Biochemist: The target is a DUF305 domain-containing protein, and the site is a largely helical surface. The binder is a nanobody, numbered sequentially along its chain.

Target: MSAKTILITTALSILLAGPLAAQEMKGHDHSAMQTGGSPSTKGFEDANAKMHKDMAIDYSGDPDVDFVRSMIPHHQGAIDMARVELEHGKDPELRKLAEAVIKAQEAEIAEMQAWLKARGK

Starting binder: QVQLVESGGGMVQPGGSLRLSCAASGFIFRVWQMSWVRRAPGKGPEWVSDISFNGDNTWYADSVKGRFTISRDNAKNTLYLQMNSLKPEDTALYYCARVDYDSDGPDYHWGQGTQVTVSS

Modelled complex:
């Protein structure tokens, strides 16, 4: 678990070592709309798939650590879906809700990251 | 496609100030948390500061707290870092980054960086 505090700093190194072009490749998925889905449908499907992949962690057996490590990607999934609403949605009240979701989830992710850091995780 | 272009770096004497800017395009900037990260010569990346999507919350590394101020202008798709009371240990390549999180921590998309050099 101490490796996670080190990995927070080292994860930046790994991402920086990767080509910036690889990080920019996300935009290629925006090519053409298909009969099976709109751009918003693809956005929601991608958010869901990423969330499930990132939540598939190896549990440590410490329920506090496992809660935090699971809830961070869960919260990121909510943010990702709210971004899809802001990109494609038109209802002013739902767009306001989406912004509130992002605000709350960002703050909670920050708290959970701080909890991990304080414990050397 | 996501693009982040940092500017405002340069050479400055200890105690001086610089203001970094980052122009963002290719994504909806105003709904994304943003970060500044730096890499000193011969070292790995060091997180400097985060700012919430709307600017209401900011976070700082202990090494820069009270000297650096992160801010954003969502109307201009621009992220800023005001750096005051600069020290030689602040010498680094400074990156603007868009951030997501997974179970292993932050996942960044980087710009090319802007060099800050603090020396007499």
């Amino acid at each position: 678990m101490s490796a996670k505090t080190i990995l927070i700093t080292t994860a930046l190194s790994i991402l920086l070592a990767g080509p910036l072009a690889a990080q920019e490749m996300k935009g290629h998925d925006h090519s053409a709309m298909q009969t099976g889905g709109s751009p918003s449908t693809k956005g929601f499907e991608d958010a869901n798939a990423k969330m499930h992949k990132d939540m598939a962690i190896d549990y440590s057996g410490d329920p506090d650590v496992d809660f935090v490590r699971s809830m961070i990607p869960h919260h990121q999934g909510a943010i990702d879906m709210a971004r899809v609403e802001l990109e494609h949605g038109k209802d002013p009240e739902l767009r306001k809700l989406a912004e509130a979701v992002i605000k709350a989830q960002e703050a909670e992710i920050a708290e959970m990251q701080a909890w991990l850091k304080a414990r050397g995780k | 496609q996501v693009q982040l272009v940092e500017s405002g770096g340069g050479m400055v004497q200890p105690g001086g100030s610089l203001r970094l800017s980052c122009a963002a395009s290719g994504f909806i900037f105003r709904v994304w948390q943003m970060s500044w990260v730096r890499r000193a010569p011969g070292k790995g990346p060091e997180w400097v500061s985060d700012i919430s999507f709307n600017g209401d919350n900011t976070w700082y590394a202990d090494s820069v707290k009270g000297r650096f101020t992160i801010s954003r202008d969502n109307a201009k798709n621009t992220l800023y870092l005001q750096m005051n009371s600069l020290k030689p240990e602040d010498t680094a390549l400074y990156y603007c980054a868009r951030v997501d999180y997974d179970s292993d921590g932050p996942d960044y998309h980087w710009g090319q960086g802007t060099q800050v050099t603090v020396s007499s």

Structural biologist: The structures and the changes in binding are all computed, not measured. Each mutant is made from the best design so far and compared with it.

Biochemist: Does Asp56 to Leu, in CDR2, make the binder stick better?

Structural biologist: No, predicted binding is worse. Asp56 forms a salt bridge with target Lys103, which leucine cannot make, and the mutant has no reliable pose.

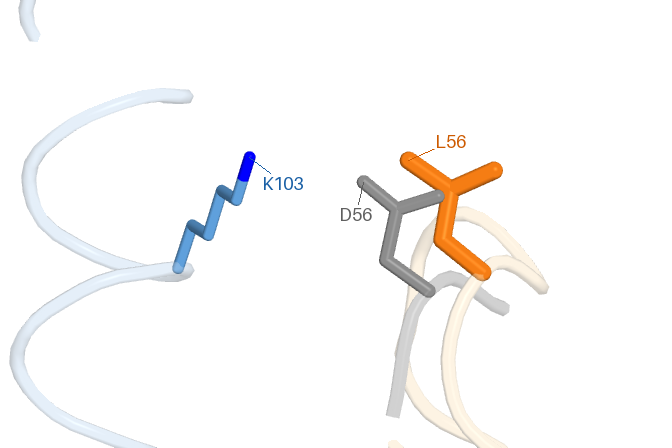
Asp56 to Leu near target Lys103, with the old side chain gray, the new one orange and target residues blue. The close-ups each come from a single predicted structure, whose polar contacts are dashed; only those that persist from model to model count as bonds in the text.

Biochemist: Could Tyr101 to Val, in CDR3, weaken the interaction?

Structural biologist: Yes, it is predicted to. Tyr101 rests against target Ile109 and Gln113, and its backbone hydrogen-bonds to Gln76. The mutant's placement is uncertain, but valine is probably too short to cover that patch.

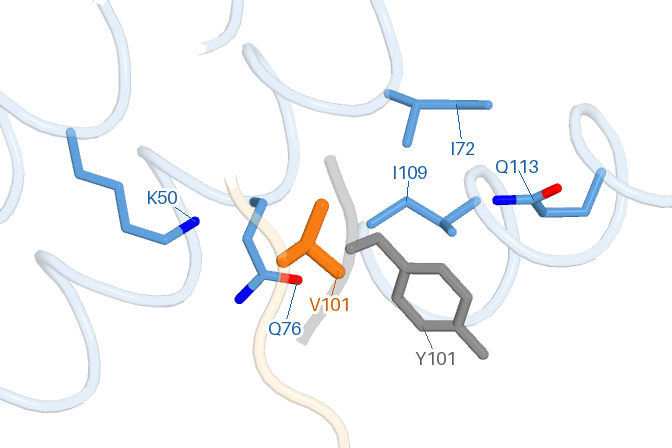
Tyr101 to Val, laid onto the earlier pose, with target Ile72, Gln76, Ile109 and Gln113.

Biochemist: Is Asn54 to Asp, in CDR2, an improvement?

Structural biologist: Yes, a predicted improvement, and it is carried forward. Either side chain only grazes target Lys103. The binder shifts, and its Asp100 loses a salt bridge to target Arg83. Attraction to the lysine may help, but the contacts alone do not explain the gain.

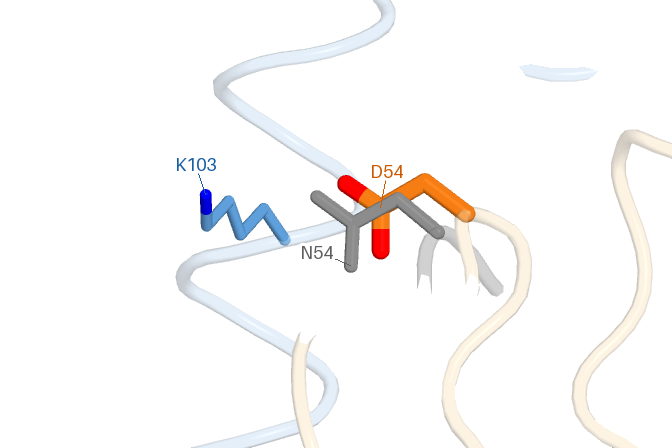
Asn54 to Asp beside target Lys103.

Biochemist: Could Tyr101 to Leu boost binding?

Structural biologist: No, predicted binding drops sharply, with no dependable pose. Tyrosine now lies against target Ile72 as well as Ile109 and Gln113. Since valine also falls short, hydrophobicity alone seems no substitute for the ring.

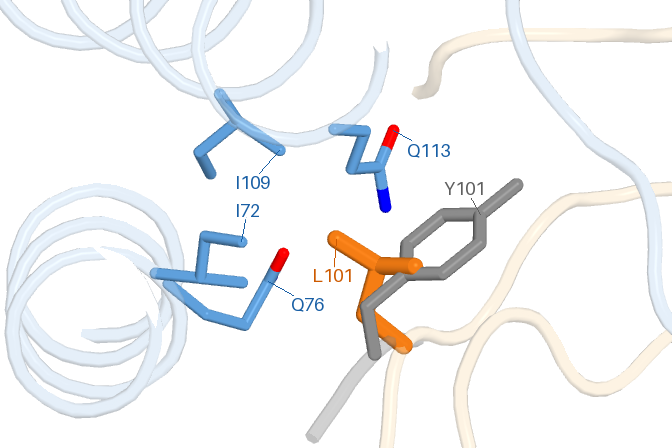
Tyr101 to Leu among target Ile72, Gln76, Ile109 and Gln113.

Biochemist: Is the interaction likely to be reinforced by Phe53 to Asn, in CDR2?

Structural biologist: No, it is predicted to be badly undermined. Phe53 sits against target Glu99, Ile102, Lys103 and Glu106, with a backbone hydrogen bond to Glu106. No clear pose emerges for asparagine, which presumably cannot replace that broad nonpolar face.

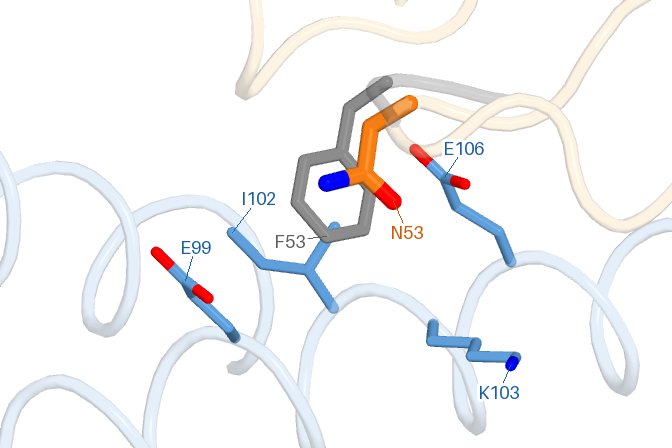
Phe53 to Asn with target Glu99, Ile102, Lys103 and Glu106.

Biochemist: Would Val31 to Asp, in CDR1, bind less well than the best design so far?

Structural biologist: Yes, far less well in the model, and its pose is unresolved. Val31 touches target Arg83 and Leu86, and its backbone hydrogen-bonds to Arg83. A carboxylate is probably unwelcome against the leucine, despite the nearby arginine.

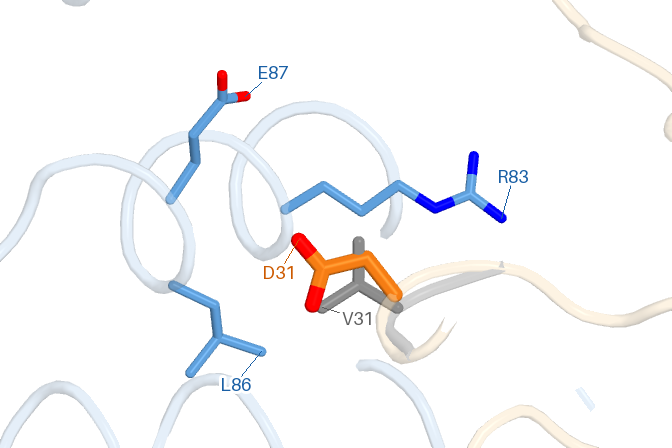
Val31 to Asp, laid onto the earlier pose, with target Arg83, Leu86 and Glu87.

Biochemist: Does changing the binder's Asp54 to Gly tighten binding?

Structural biologist: No, predicted binding is much worse, and the mutant cannot be placed reliably. The aspartate only brushes target Lys103, so direct contacts do not account for so large a loss.

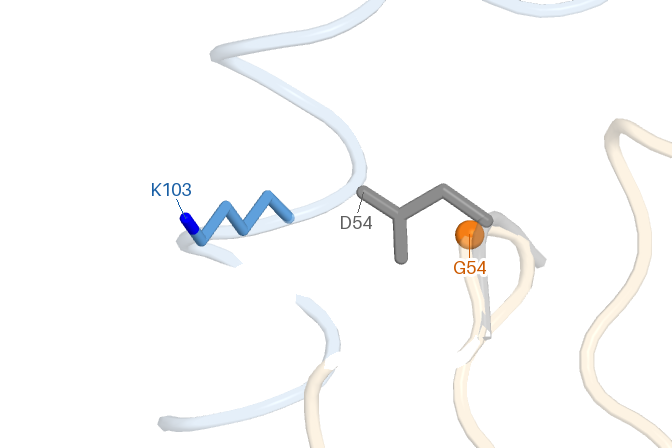
Asp54 to Gly beside target Lys103.

Biochemist: Could Val31 to Tyr weaken the interaction?

Structural biologist: Unlikely; it is predicted to strengthen it, and the substitution stays. Tyrosine keeps valine's contacts, reaches target Glu87 and hydrogen-bonds to the backbone of Leu86, so its length and hydroxyl appear useful. Elsewhere, binder Asp56 settles against target Lys103, and binder Arg30 is no longer close to the similarly charged target Arg95.

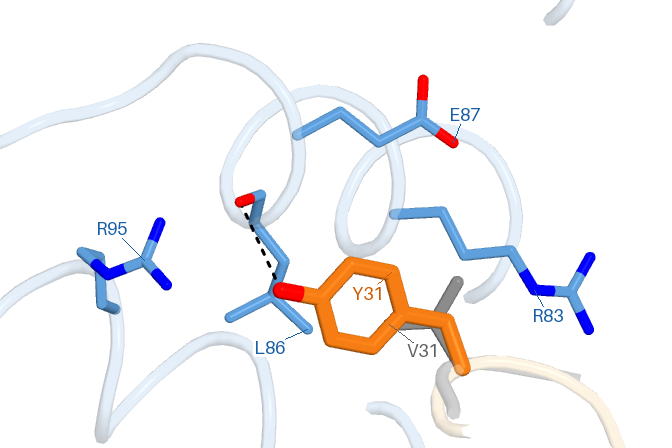
Val31 to Tyr with target Arg83, Leu86, Glu87 and Arg95.

Biochemist: Does Val99 to Gly, in CDR3, represent an improvement?

Structural biologist: No, a predicted regression. Valine's faint contact with target Arg83 disappears and the pose changes. Binder Asp100 gains a salt bridge to target Lys50, while binder Ser103 leaves target Pro73. Valine may help hold the loop's shape.

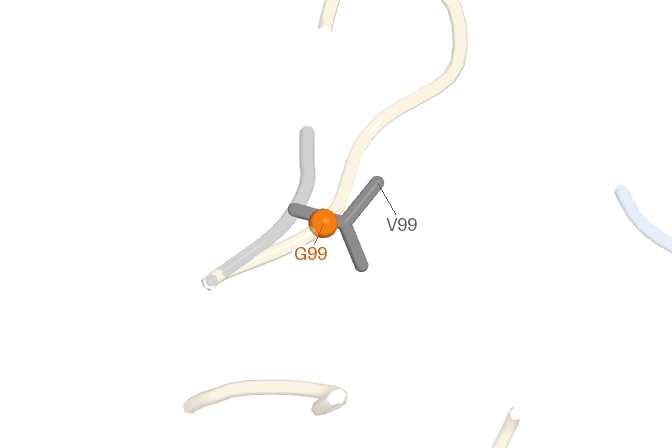
Val99 to Gly, with the old binder laid onto the new pose.

Biochemist: Could Asp54 to Thr raise the binder's affinity?

Structural biologist: No, computed affinity falls steeply. In the best design so far, Asp54 now forms a salt bridge with target Lys103, whereas threonine makes no lasting contact. The binder moves and its Asp56 also loses Lys103, although its Asp104 gains a salt bridge to target Arg69.

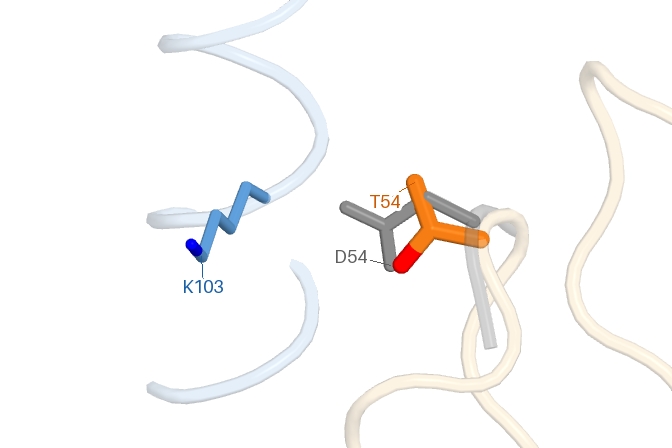
Asp54 to Thr beside target Lys103.

Biochemist: Is Phe53 to Lys likely to reinforce the interface?

Structural biologist: No, it is expected to undermine it severely, leaving no convincing pose. Target Glu99 and Glu106 might seem to invite a positive charge, but the ring probably fits against their carbon chains and Ile102 in a way lysine cannot.

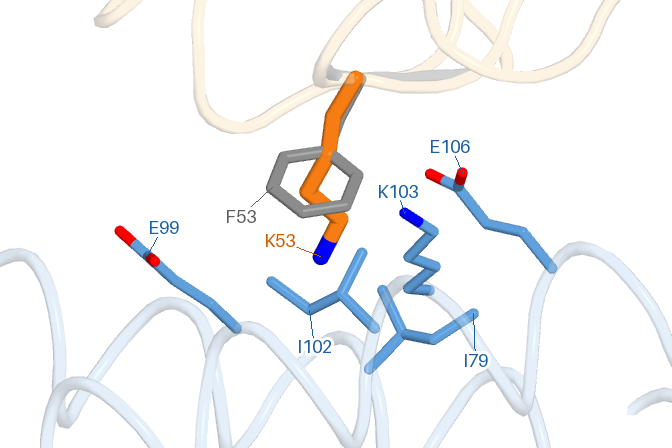
Phe53 to Lys, laid onto the earlier pose, with target Glu99, Ile102, Lys103 and Glu106.

Biochemist: Would Gln33 to Asn, in CDR1, bind less well?

Structural biologist: Yes, far less well by prediction, with no settled pose. Gln33 only skims target Arg83 and Glu106, so the contacts leave the cost of shortening it unexplained.

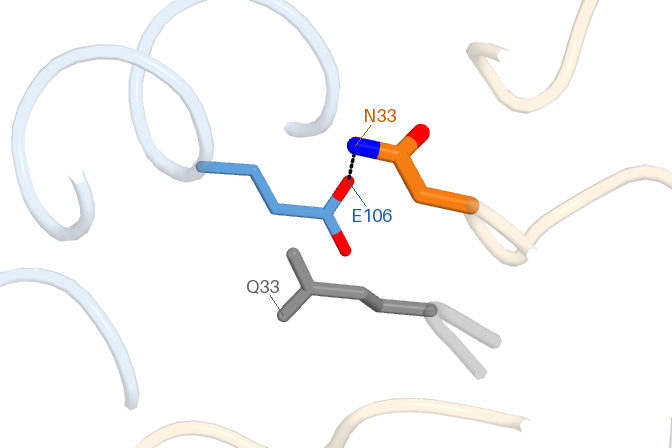
Gln33 to Asn near target Glu106.

Biochemist: Does Asp54 to Ile make the binder hold on better?

Structural biologist: No, modelled binding worsens. The salt bridge to target Lys103 gives way to a glancing contact, and binder Asp56 no longer rests against that lysine.

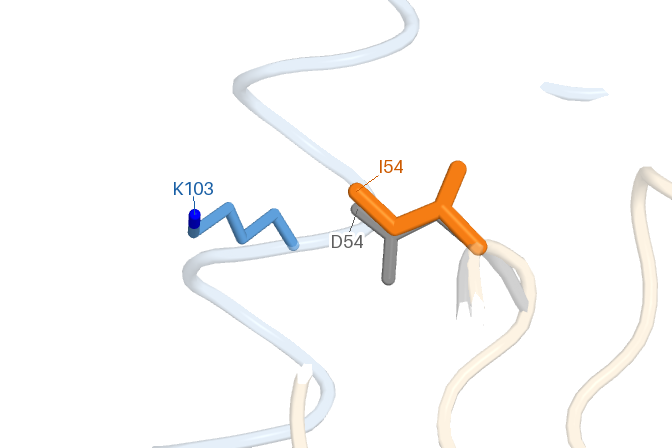
Asp54 to Ile near target Lys103, with the old binder laid onto the new pose.

Biochemist: Could Asp54 to Gly weaken binding now that the binder carries Tyr31?

Structural biologist: Yes, weakening is predicted here too. The salt bridge goes, as does the packing of binder Phe53 against target Glu106 and binder Asp56 against target Lys103. Asparagine, glycine, threonine and isoleucine all trail aspartate, which suggests that the charge matters.

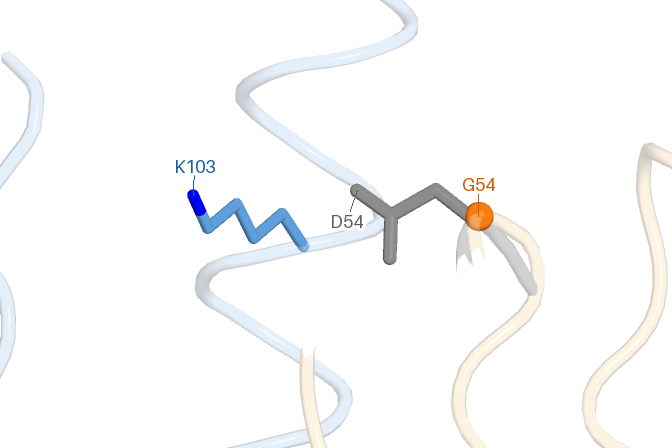
Asp54 to Gly with target Lys103.

Biochemist: Is Phe53 to Ser an improvement?

Structural biologist: No, a large predicted regression. Serine keeps the backbone hydrogen bond to target Glu106 and adds one from its side chain, but the ring's packing is gone. The pose shifts, binder Tyr31 loses its hydrogen bond to target Leu86, and binder Asp56 its packing against target Lys103. As with asparagine and lysine, polarity seems a poor trade for the ring.

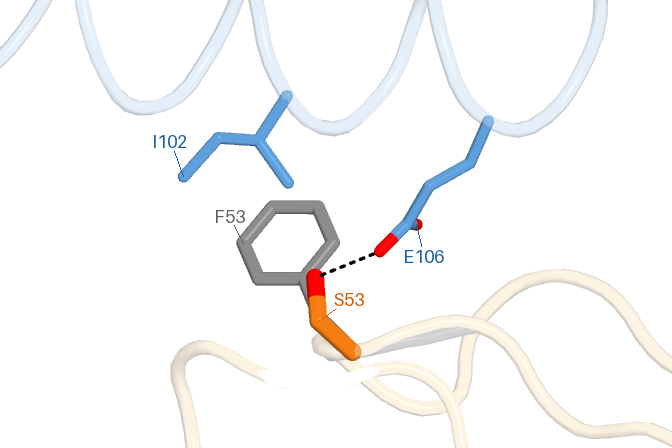
Phe53 to Ser near target Ile102 and Glu106, with the old binder laid onto the new pose.

Biochemist: Could Ser103 to Ala, in CDR3, boost binding?

Structural biologist: Yes, a boost is predicted, and the substitution is kept. Alanine still touches target Pro73 and now also lies against Arg69, to which its backbone hydrogen-bonds. Binder Asp104 gains a salt bridge to that arginine. Losing the hydroxyl may let the loop sit closer.

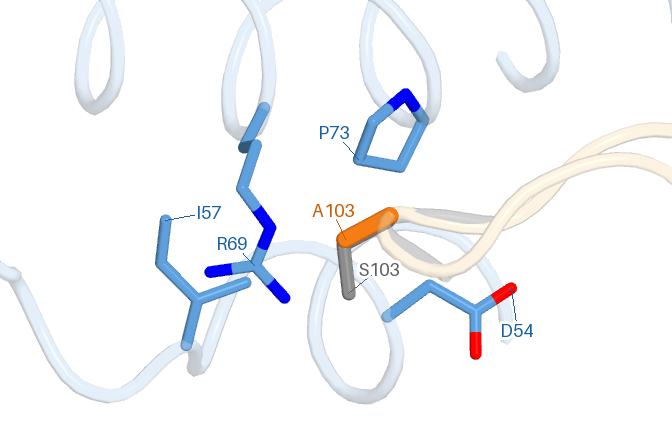
Ser103 to Ala with target Asp54, Ile57, Arg69 and Pro73.

Biochemist: Would Ser52 to Tyr, in CDR2, bind less well than the best design so far?

Structural biologist: Yes, it is expected to bind far less well, and its pose is uncertain. Serine makes only marginal contact with target Glu106. There may be no room for a ring, though the contacts do not establish that.

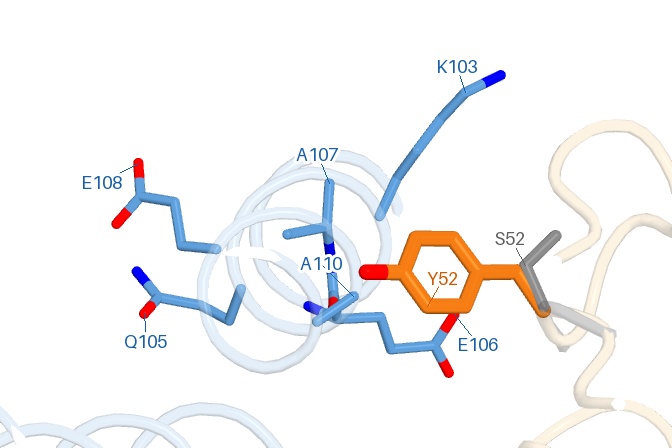
Ser52 to Tyr, laid onto the earlier pose, with target Lys103, Glu106, Ala107 and Ala110.

Biochemist: Which design ranks highest overall?

Structural biologist: The one combining Asn54 to Asp, Val31 to Tyr and Ser103 to Ala. It is predicted to bind far better than the starting design, with a confidently modelled interface.

Final binder: QVQLVESGGGMVQPGGSLRLSCAASGFIFRYWQMSWVRRAPGKGPEWVSDISFDGDNTWYADSVKGRFTISRDNAKNTLYLQMNSLKPEDTALYYCARVDYDADGPDYHWGQGTQVTVSS

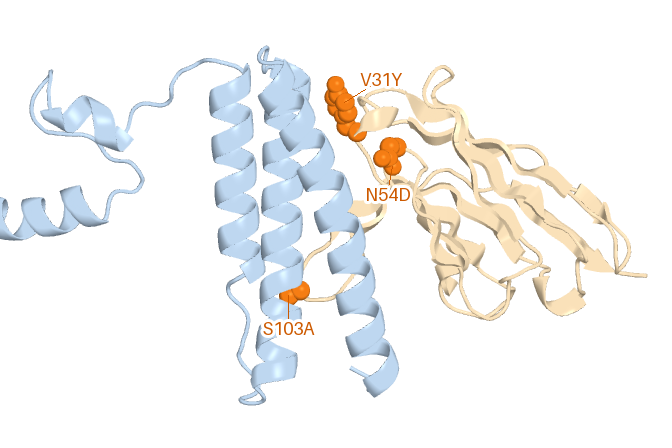
The final complex, with the target pale blue, the binder pale orange and side chains that differ from the start as orange spheres.

Biochemist: What does this target want from a binder?

Structural biologist: The predictions favor aromatic side chains at binder positions 31, 53 and 101: tyrosine against target Arg83, Leu86 and Glu87, phenylalanine on the patch around Ile102, and tyrosine across Ile72, Ile109 and Gln113. They also favor aspartates at binder positions 54 and 56, paired with target Lys103, and alanine at 103, where the binder's backbone and neighbouring Asp104 engage target Arg69.

They argue against replacing Phe53 with polar residues or Tyr101 with aliphatic ones, putting aspartate at 31, or removing the charge at 54 or 56. They also favor keeping binder Gln33, Ser52 and Val99, where a change of size is costly even though these residues scarcely meet the target.